# Side-chain replacements in a nanobody against a Nocardioides winged helix-turn-helix protein

The target was a winged helix-turn-helix domain-containing protein from Nocardioides.

Target sequence: MTRKRVSSTSGSTSSTTRRTSSTRVPGAPAKPPVVHRRTPTVEFKPFILLLLQEAGGEREADLLYDELPERMSEQMRPGDHETGPTGELRWRTAARKARKELADEGFVQAPQPGVLELTDRGRALPPVFDV

Starting nanobody, numbered sequentially along the chain: QVQLVESGGGLVQAGGSLRLSCAASGFADIKGFGWWYRQAPGKEREWVAAILNSGYQMWYADSVKGRFTISRDNAKNTVYLQMNSLKPEDTAVYYCNVFLLTVGGKVKSYWGQGTQVTVSA

Predicted structure:
Amino acid sequence: MTRKRVSSTSGSTSSTTRRTSSTRVPGAPAKPPVVHRRTPTVEFKPFILLLLQEAGGEREADLLYDELPERMSEQMRPGDHETGPTGELRWRTAARKARKELADEGFVQAPQPGVLELTDRGRALPPVFDV
Amino acid sequence: QVQLVESGGGLVQAGGSLRLSCAASGFADIKGFGWWYRQAPGKEREWVAAILNSGYQMWYADSVKGRFTISRDNAKNTVYLQMNSLKPEDTAVYYCNVFLLTVGGKVKSYWGQGTQVTVSA
């Protein structure tokens, strides 16, 4: 029922005294209401690169993935915490896909199971944050 | 106070071009990386393009590959989205999102207010 107050008022919110929308100011508004979706695979790529760069170019994959939610906490979405068919968390599946895409692009590789490292091309990338 | 201001939106006919800008104020440099998102009425927010701080690597959503180009101008502290061959389905509010590394080592995200792009048939 209350869902109705936000949708059917196509022309205006006149009959409902919702003042919050009428006081919208330019600048840094609240993020648009986002349908609870999962973080796109591409958004993980710079953070994977960042964590590898911070580690000197190589680290254990599971430890890297475990750190991602904290380092990219502002990108994480509620749907990321759902599980897929195998029981893996959706964000972890997306992170592994992002790592595979970075490998296809020639930036990372897995010299042995459970280890990620930057390739020579990956090490040639400038720091993700230019400090 | 860090603020991002998008500009360059407007009304354009199909096949036309627009260049969006995302300019930062309240800090000296955008030293992180930037993304463009868009949201059409009644639809989910959609990622469009990303660029690393260096300008070395860019990524694009499949729906815009070959038509849109993301870039940055370090001298102007600005990220751009060049949109060519615009289609009515590109109609949306376009948002800039940038990330900076804070003193505490945490990554902080900043959003602009959005700029409307309307593509008429």
């Amino acid at each position: 029922m209350t869902r109705k107050r936000v949708s059917s008022t196509s022309g205006s919110t006149s009959s409902t005294t919702r003042r919050t929308s009428s006081t919208r100011v330019p600048g840094a508004p609240a993020k648009p209401p986002v349908v609870h979706r999962r973080t796109p695979t591409v958004e993980f790529k710079p953070f994977i690169l960042l964590l590898l760069q911070e580690a000197g170019g190589e680290r254990e994959a599971d430890l890297l993935y475990d750190e991602l939610p904290e380092r990219m906490s502002e990108q994480m979405r509620p749907g990321d915490h759902e599980t897929g068919p195998t029981g893996e968390l959706r964000w972890r599946t997306a992170a592994r896909k992002a790592r595979k895409e970075l490998a296809d692009e020639g930036f990372v590789q897995a010299p042995q199971p459970g280890v990620l490292e930057l390739t020579d091309r990956g090490r040639a990338l400038p720091p993700v944050f230019d400090v | 106070q860090v603020q991002l201001v998008e500009s360059g939106g407007g009304l354009v006919q199909a096949g036309g071009s627009l260049r969006l800008s995302c300019a930062a104020s309240g800090f000296a440099d955008i030293k992180g990386f930037g993304w463009w998102y868009r949201q059409a009425p009644g639809k989910e927010r959609e990622w469009v393009a990303a660029i690393l701080n260096s300008g070395y690597q860019m990524w694009y959503a499949d729906s815009v590959k070959g038509r849109f180009t993301i870039s940055r101008d370090n001298a102007k502290n600005t990220v751009y989205l060049q949109m060519n061959s615009l289609k009515p389905e590109d109609t949306a509010v376009y948002y800039c999102n940038v990330f900076l590394l804070t003193v505490g080592g945490k990554v902080k995200s900043y959003w602009g207010q959005g700029t409307q792009v309307t593509v008429s048939a």

All structures and effects on binding described here came from a computer prediction of the interface, and none was measured.

## Design 1: Asn53Asp and Trp59Met

Asn53Asp and Trp59Met, both in CDR2 of the starting nanobody, were together predicted to be very harmful. Trp59 had rested against the target's Val42 and Lys45 and hydrogen-bonded to its Glu105, while Asn53 had grazed the target's Asp130. The new design could not be placed reliably, so loss of the indole and repulsion between aspartates were only possible causes. The starting sequence remained the template, the design on which further replacements were made.

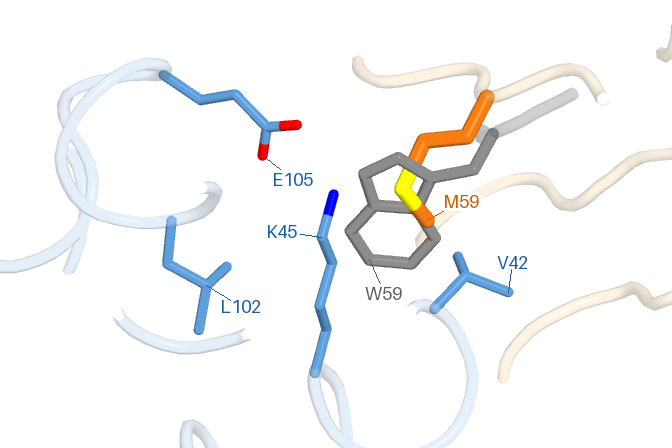
Trp59Met, with the old side chain in gray, the new one in orange, and target Val42, Lys45, Leu102 and Glu105 in blue. Throughout, dashed lines are the polar contacts of just the one model drawn; the text follows the consensus of the predictions, so the two can differ.

## Design 2: Ala28Thr and Gln57Thr

Ala28Thr in CDR1 and Gln57Thr in CDR2 left predicted affinity about the same. Position 28 made no lasting contact in either form. Gln57 had lain against target Phe107, whereas the shorter threonine only brushed that ring and target Leu125, suggesting that the glutamine's contact had contributed little. Neither replacement was kept.

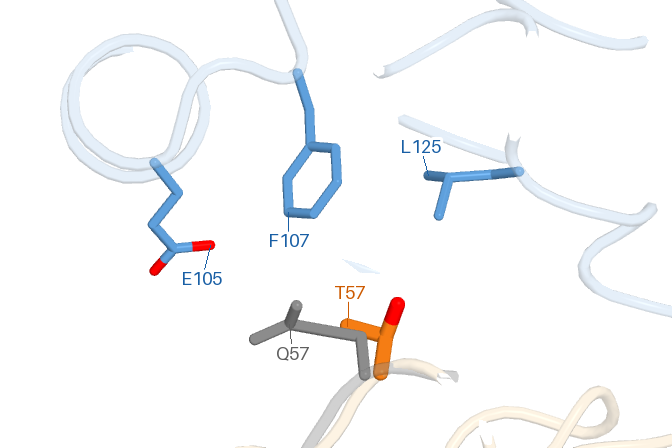
Gln57Thr beside target Glu105, Phe107 and Leu125.

## Design 3: Lys31Asn and Phe99Tyr

With Lys31Asn in CDR1 and Phe99Tyr in CDR3, the modelled interaction got stronger. Position 31 kept its main-chain hydrogen bond to target Asp130. Phe99 had touched the target's Phe47, Gln75 and Phe129; tyrosine gave up the aromatic neighbours but hydrogen-bonded to Gln75. Elsewhere, binder Leu52 reached target Pro46, and binder Gly105 lost a backbone bond to target Arg71.

A hydroxyl may have suited the amide of target Gln75, although neither replacement was tested alone. This design became the template.

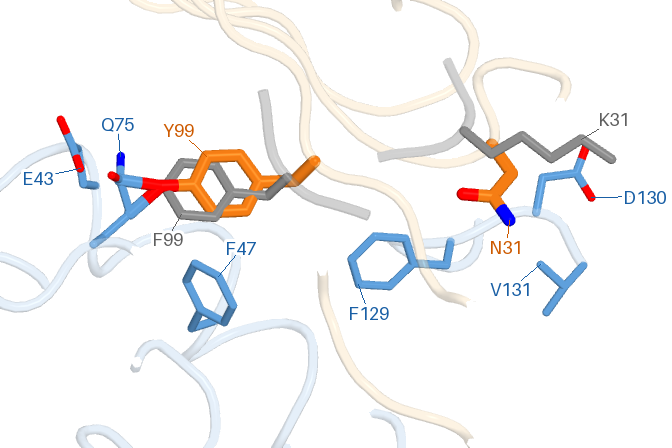
Phe99Tyr and Lys31Asn with target Phe47, Gln75, Phe129 and Asp130.

## Design 4: Tyr99Thr, Gly105Arg and Val107Ile

Predicted affinity increased with the CDR3 replacements Tyr99Thr, Gly105Arg and Val107Ile. Threonine preserved the hydrogen bond to target Gln75 with much less bulk, and binder Ser109 now bonded to the same residue. Ile107 met the target's Phe47 and Phe129 as valine had, perhaps filling that nonpolar space more fully. Position 105 had no steady partner before or after. The gain could not be assigned to one replacement, and all three entered the template.

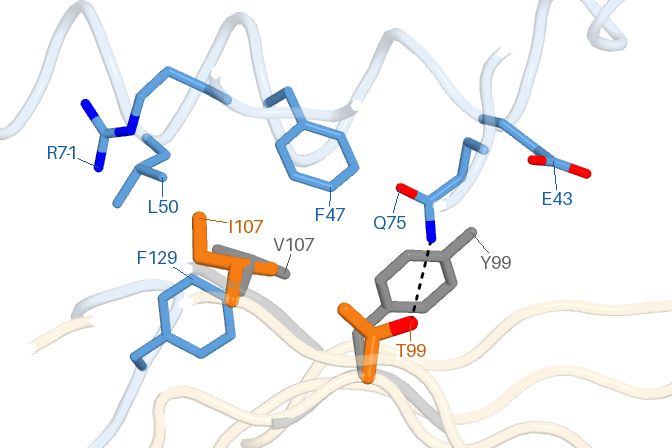
Val107Ile and Tyr99Thr among target Phe47, Leu50, Gln75 and Phe129.

## Design 5: Phe33Ile, Leu52Ile and Leu101Arg

The combination of Phe33Ile, Leu52Ile and Leu101Arg, one in each CDR, was predicted to be harmless but no help. In a shifted pose, position 33 lost target Phe47, and position 52 moved from target Pro46 to Val128. Arg101 traded leucine's packing against target Phe129 and Val131 for salt bridges to target Glu54 and Asp130, while approaching the target's like-charged Arg71. Binder Asn31 lost its backbone bond, and binder Lys108 its salt bridge to target Glu74. Gains and losses apparently cancelled, and the template stood.

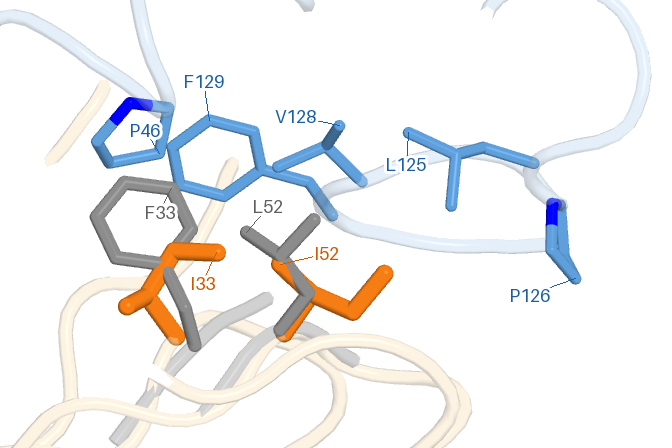
Phe33Ile and Leu52Ile near target Pro46, Val128 and Phe129, with the old binder laid onto the new pose.

## Design 6: Leu101Ile and Ser109Trp

The design carrying Leu101Ile and Ser109Trp in CDR3 was expected to be a much weaker binder. Leu101 had covered target Phe129 and Val131, while Ser109 had hydrogen-bonded to target Gln75 and, through the backbone, Glu74. An indole may have been too large for this polar site, but no dependable pose emerged to show it. Both replacements were dropped.

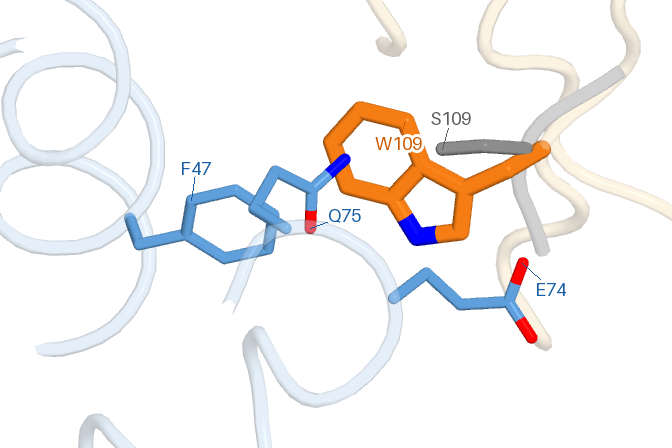
Ser109Trp laid onto the template's pose, beside target Phe47, Glu74 and Gln75.

## Design 7: Gly32His and Phe33Tyr

Gly32His and Phe33Tyr, neighbours in CDR1, sharply decreased predicted affinity. Histidine, like glycine, hardly reached the target. Tyr33 retained the target's Val128 and Phe129 but lost its Pro46 and Phe47. The binder shifted, parting its Leu52 from target Pro46 and breaking the backbone bond between its Asn31 and target Asp130. A hydroxyl in this nonpolar patch, or added bulk next door, could have displaced the loop. The template was unchanged.

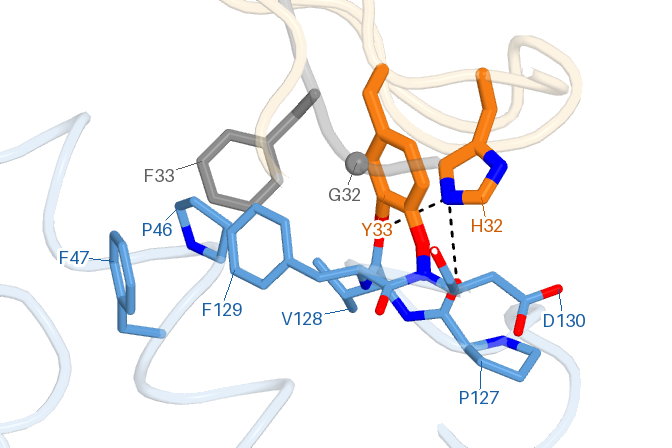
Phe33Tyr and Gly32His with target Pro46, Phe47, Val128, Phe129 and Asp130.

## Design 8: Phe33Ile and Gln57Ile

Pairing Phe33Ile in CDR1 with Gln57Ile in CDR2 was predicted to be helpful. Ile33 gave up target Phe47 but held the target's Pro46, Val128 and Phe129. Ile57 reached both Phe107 and Leu125 of the target, where glutamine had engaged only the former. Binder Trp59 also gained target Leu102, and binder Thr99 gained target Phe129.

A branched hydrocarbon at position 57 plausibly matched its nonpolar surroundings better than an amide, though its share of the gain was not isolated. Both replacements were carried forward.

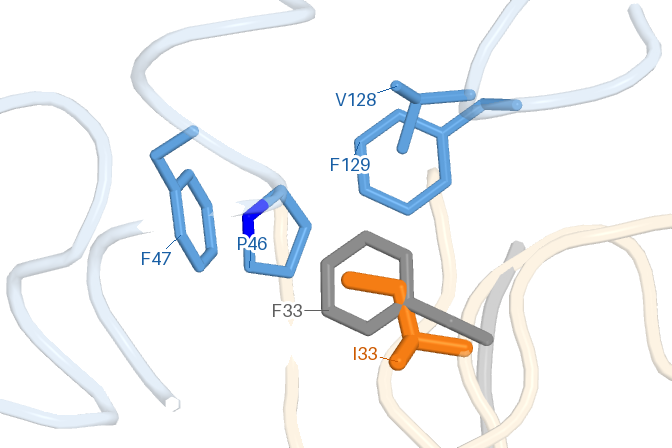
Phe33Ile beside target Pro46, Phe47, Val128 and Phe129.

## Design 9: Tyr56Phe and Leu101Met

After Tyr56Phe in CDR2 and Leu101Met in CDR3, the modelled interaction was about as strong as before. Phe56 kept target Pro126 and added its neighbour Leu125, while methionine reproduced leucine's contacts with target Phe129 and Val131. A shift in pose gave binder Arg105 a salt bridge to target Glu54 but brought it near target Arg71. These conservative replacements seemed to preserve the nonpolar packing, and they were not adopted.

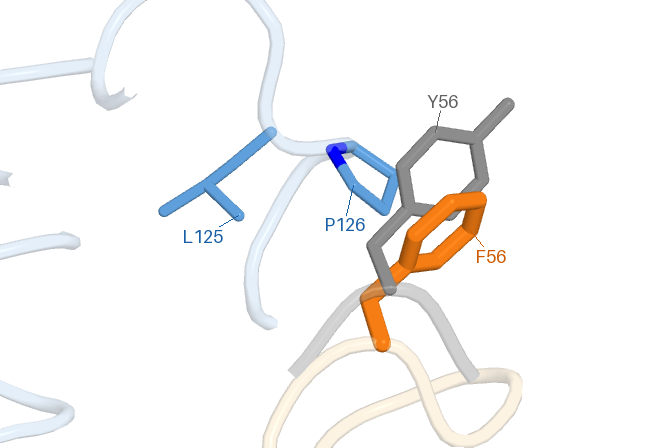
Tyr56Phe beside target Leu125 and Pro126.

## Design 10: Trp35Met and Trp59Thr

Trp35Met in CDR1 and Trp59Thr in CDR2 made little difference to predicted affinity. Met35 kept the target's Val42 and Glu43 but lost its Pro46. Thr59 only skimmed the surface that tryptophan had covered and lacked the hydrogen bond to target Glu105. The pose moved, bringing binder Asn53 and Ser54 onto target Val128 and Pro126, respectively. The contacts did not fully explain why so large a loss was tolerated. The template kept both tryptophans.

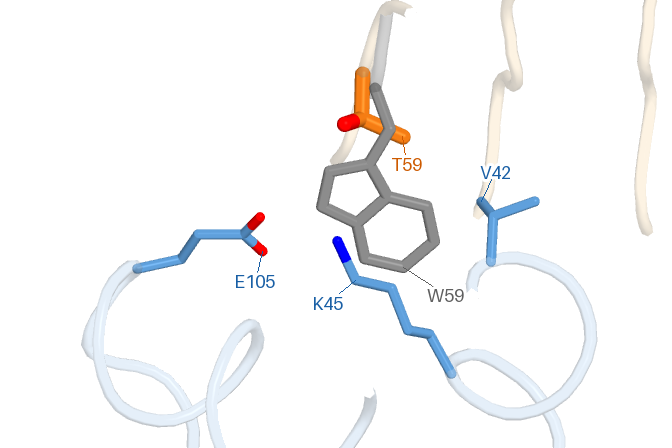
Trp59Thr near target Val42, Lys45 and Glu105, with the old binder laid onto the new pose.

## Design 11: Ile57Trp and Leu100Val

Ile57Trp in CDR2 and Leu100Val in CDR3 made the modelled interaction far weaker. Trp57 kept isoleucine's partners and added target Leu49 and Leu102, while position 100 stayed at the fringe of target Phe129. However, binder Ile33, Trp35 and Trp59 lost target Phe129, Val42 and Leu102, respectively. The large ring may have gained its contacts at the expense of the wider fit, or valine may have altered CDR3. Neither was retained.

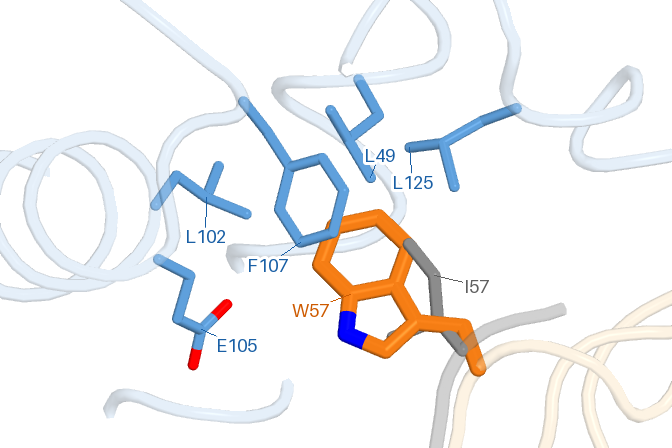
Ile57Trp among target Leu49, Leu102, Phe107 and Leu125.

## Design 12: Tyr56Phe and Ile57Lys

The CDR2 pair Tyr56Phe and Ile57Lys was predicted to be strongly harmful. Tyr56 had leaned on target Pro126, and Ile57 on target Phe107 and Leu125; the new complex was too uncertain to interpret. Since Phe56 had been tolerated in design 9, the likelier cause was lysine's charge facing a hydrophobic patch. The template stayed as it was.

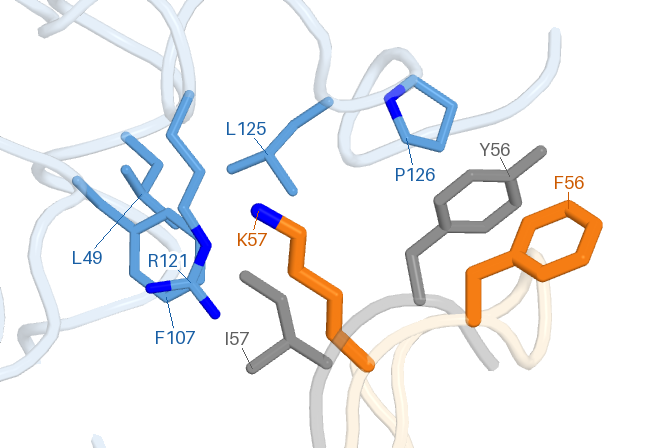
Ile57Lys and Tyr56Phe laid onto the template's pose, near target Phe107, Arg121, Leu125 and Pro126.

## Design 13: Gly32Ala, Ile57Ala and Ile107Val

Gly32Ala, Ile57Ala and Ile107Val, spread over the three CDRs, were expected to give a weaker binder. Position 32 remained marginal, and Val107 still met target Phe47 and Phe129, but Ala57 no longer reached target Leu125. Binder Asn31 lost its backbone bond, and binder Trp35 and Trp59 lost some packing. Trimming the isoleucines may have loosened the fit, although a methyl at position 32 could also have disturbed CDR1. The design was set aside.

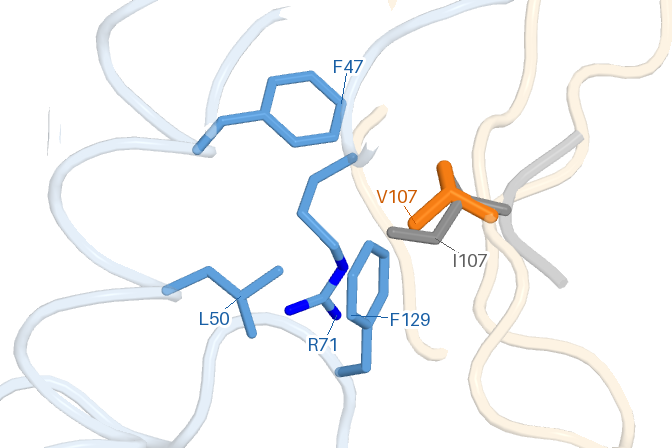
Ile107Val beside target Phe47, Leu50, Arg71 and Phe129.

## Design 14: Ile33Phe, Tyr56Phe and Leu100Lys

Predicted affinity decreased greatly with Ile33Phe, Tyr56Phe and Leu100Lys. Local contacts offered no explanation: positions 33 and 56 kept their partners, and position 100 still only grazed target Phe129. Farther away, binder Asn31 lost its bond to target Asp130, and binder Lys108 its salt bridge to target Glu74. An indirect effect on loop shape was possible. None of the three was carried forward.

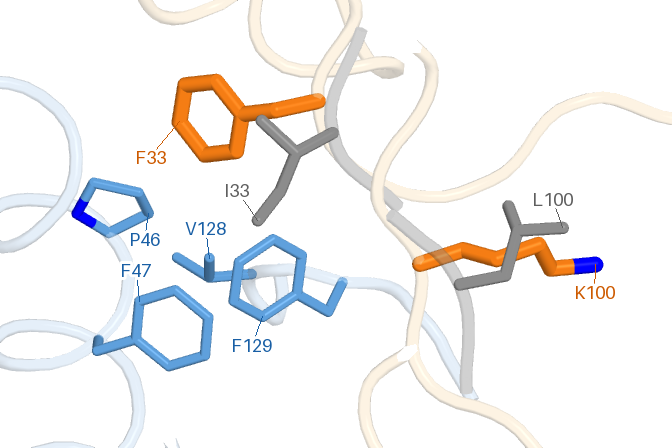
Ile33Phe and Leu100Lys with target Pro46, Phe47, Val128 and Phe129.

## Design 15: Gly32Met, Ile33Phe and Trp35Thr

The CDR1 replacements Gly32Met, Ile33Phe and Trp35Thr were predicted to be roughly neutral. Met32 stayed peripheral, and Thr35 gave up nearly all of tryptophan's contact. In a shifted pose, Phe33 left target Val128 and reached target Val42 and Glu43, perhaps substituting for the missing indole. Binder Ile30 gained a backbone bond to target Asp130, while CDR2 lost packing against target Pro46 and Pro126. The template was retained.

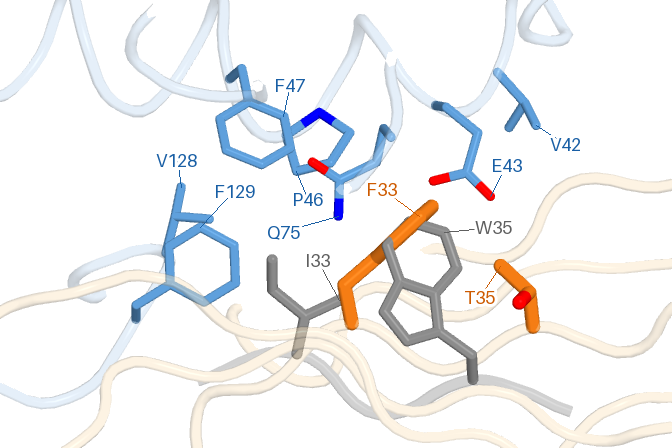
Ile33Phe and Trp35Thr among target Val42, Glu43, Pro46 and Phe129.

## Design 16: Asn31Tyr, Trp59Asp and Ser109Lys

With Asn31Tyr, Trp59Asp and Ser109Lys, one in each CDR, the modelled interaction got much weaker. The pose changed, and Tyr31 lost asparagine's hold on target Asp130. Asp59 exchanged tryptophan's broad packing for a negative charge near target Glu101. Lys109 touched target Gln75 but lacked serine's hydrogen bonds and lay near target Arg77. Lost bonds and like-charge repulsion could both have contributed, and the replacements were discarded.

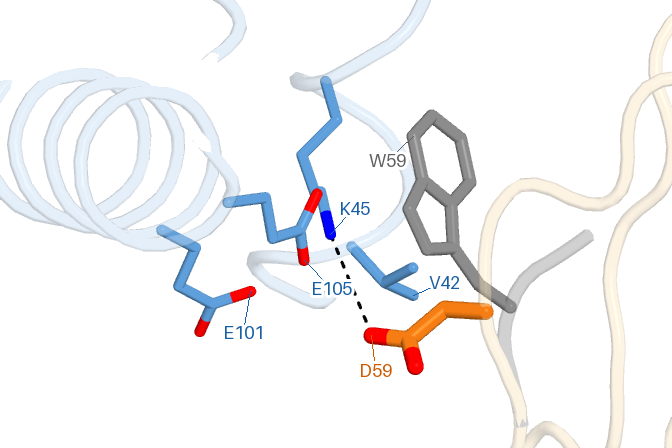
Trp59Asp near target Val42, Lys45, Glu101 and Glu105, with the old binder laid onto the new pose.

## The final template

Design 8 was the best overall and was expected to be a far stronger binder than the starting nanobody. It carried Lys31Asn, Phe33Ile, Gln57Ile, Phe99Thr, Gly105Arg and Val107Ile, and its interface was predicted with confidence.

Final sequence: QVQLVESGGGLVQAGGSLRLSCAASGFADINGIGWWYRQAPGKEREWVAAILNSGYIMWYADSVKGRFTISRDNAKNTVYLQMNSLKPEDTAVYYCNVTLLTVGRKIKSYWGQGTQVTVSA

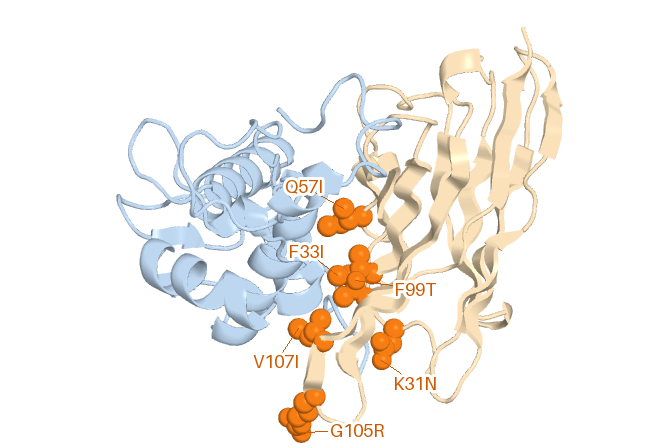
The whole final complex, with the target in pale blue, the binder in pale orange, and side chains that differ from the start as orange spheres.

## What the predictions favored

The predictions favored medium-sized hydrophobic side chains against the target's nonpolar patches: binder Ile33 on target Pro46, Val128 and Phe129, binder Ile57 on target Phe107 and Leu125, and binder Ile107 on target Phe47 and Phe129. Binder Tyr56 and Leu101 extended this packing and accepted similar residues. Binder Trp35 and Trp59 covered the surface around target Val42, though they could be replaced together at little predicted cost.

The preferred polar contacts were a backbone bond from binder position 31 to target Asp130, a salt bridge from binder Lys108 to target Glu74, and hydrogen bonds from the small binder Ser109 to target Glu74 and Gln75. Hydroxyl-bearing residues at binder position 99 accompanied predicted gains, although the final Thr99 packed against target Phe129 without its earlier bond.

Because replacements always came in groups, the cautions applied to combinations. The predictions disfavored binders with lysine, tryptophan or alanine at 57, tryptophan or lysine at 109, His32 with Tyr33, Asp53 with Met59, Asp59 near target Glu101, or valine or lysine in place of Leu100.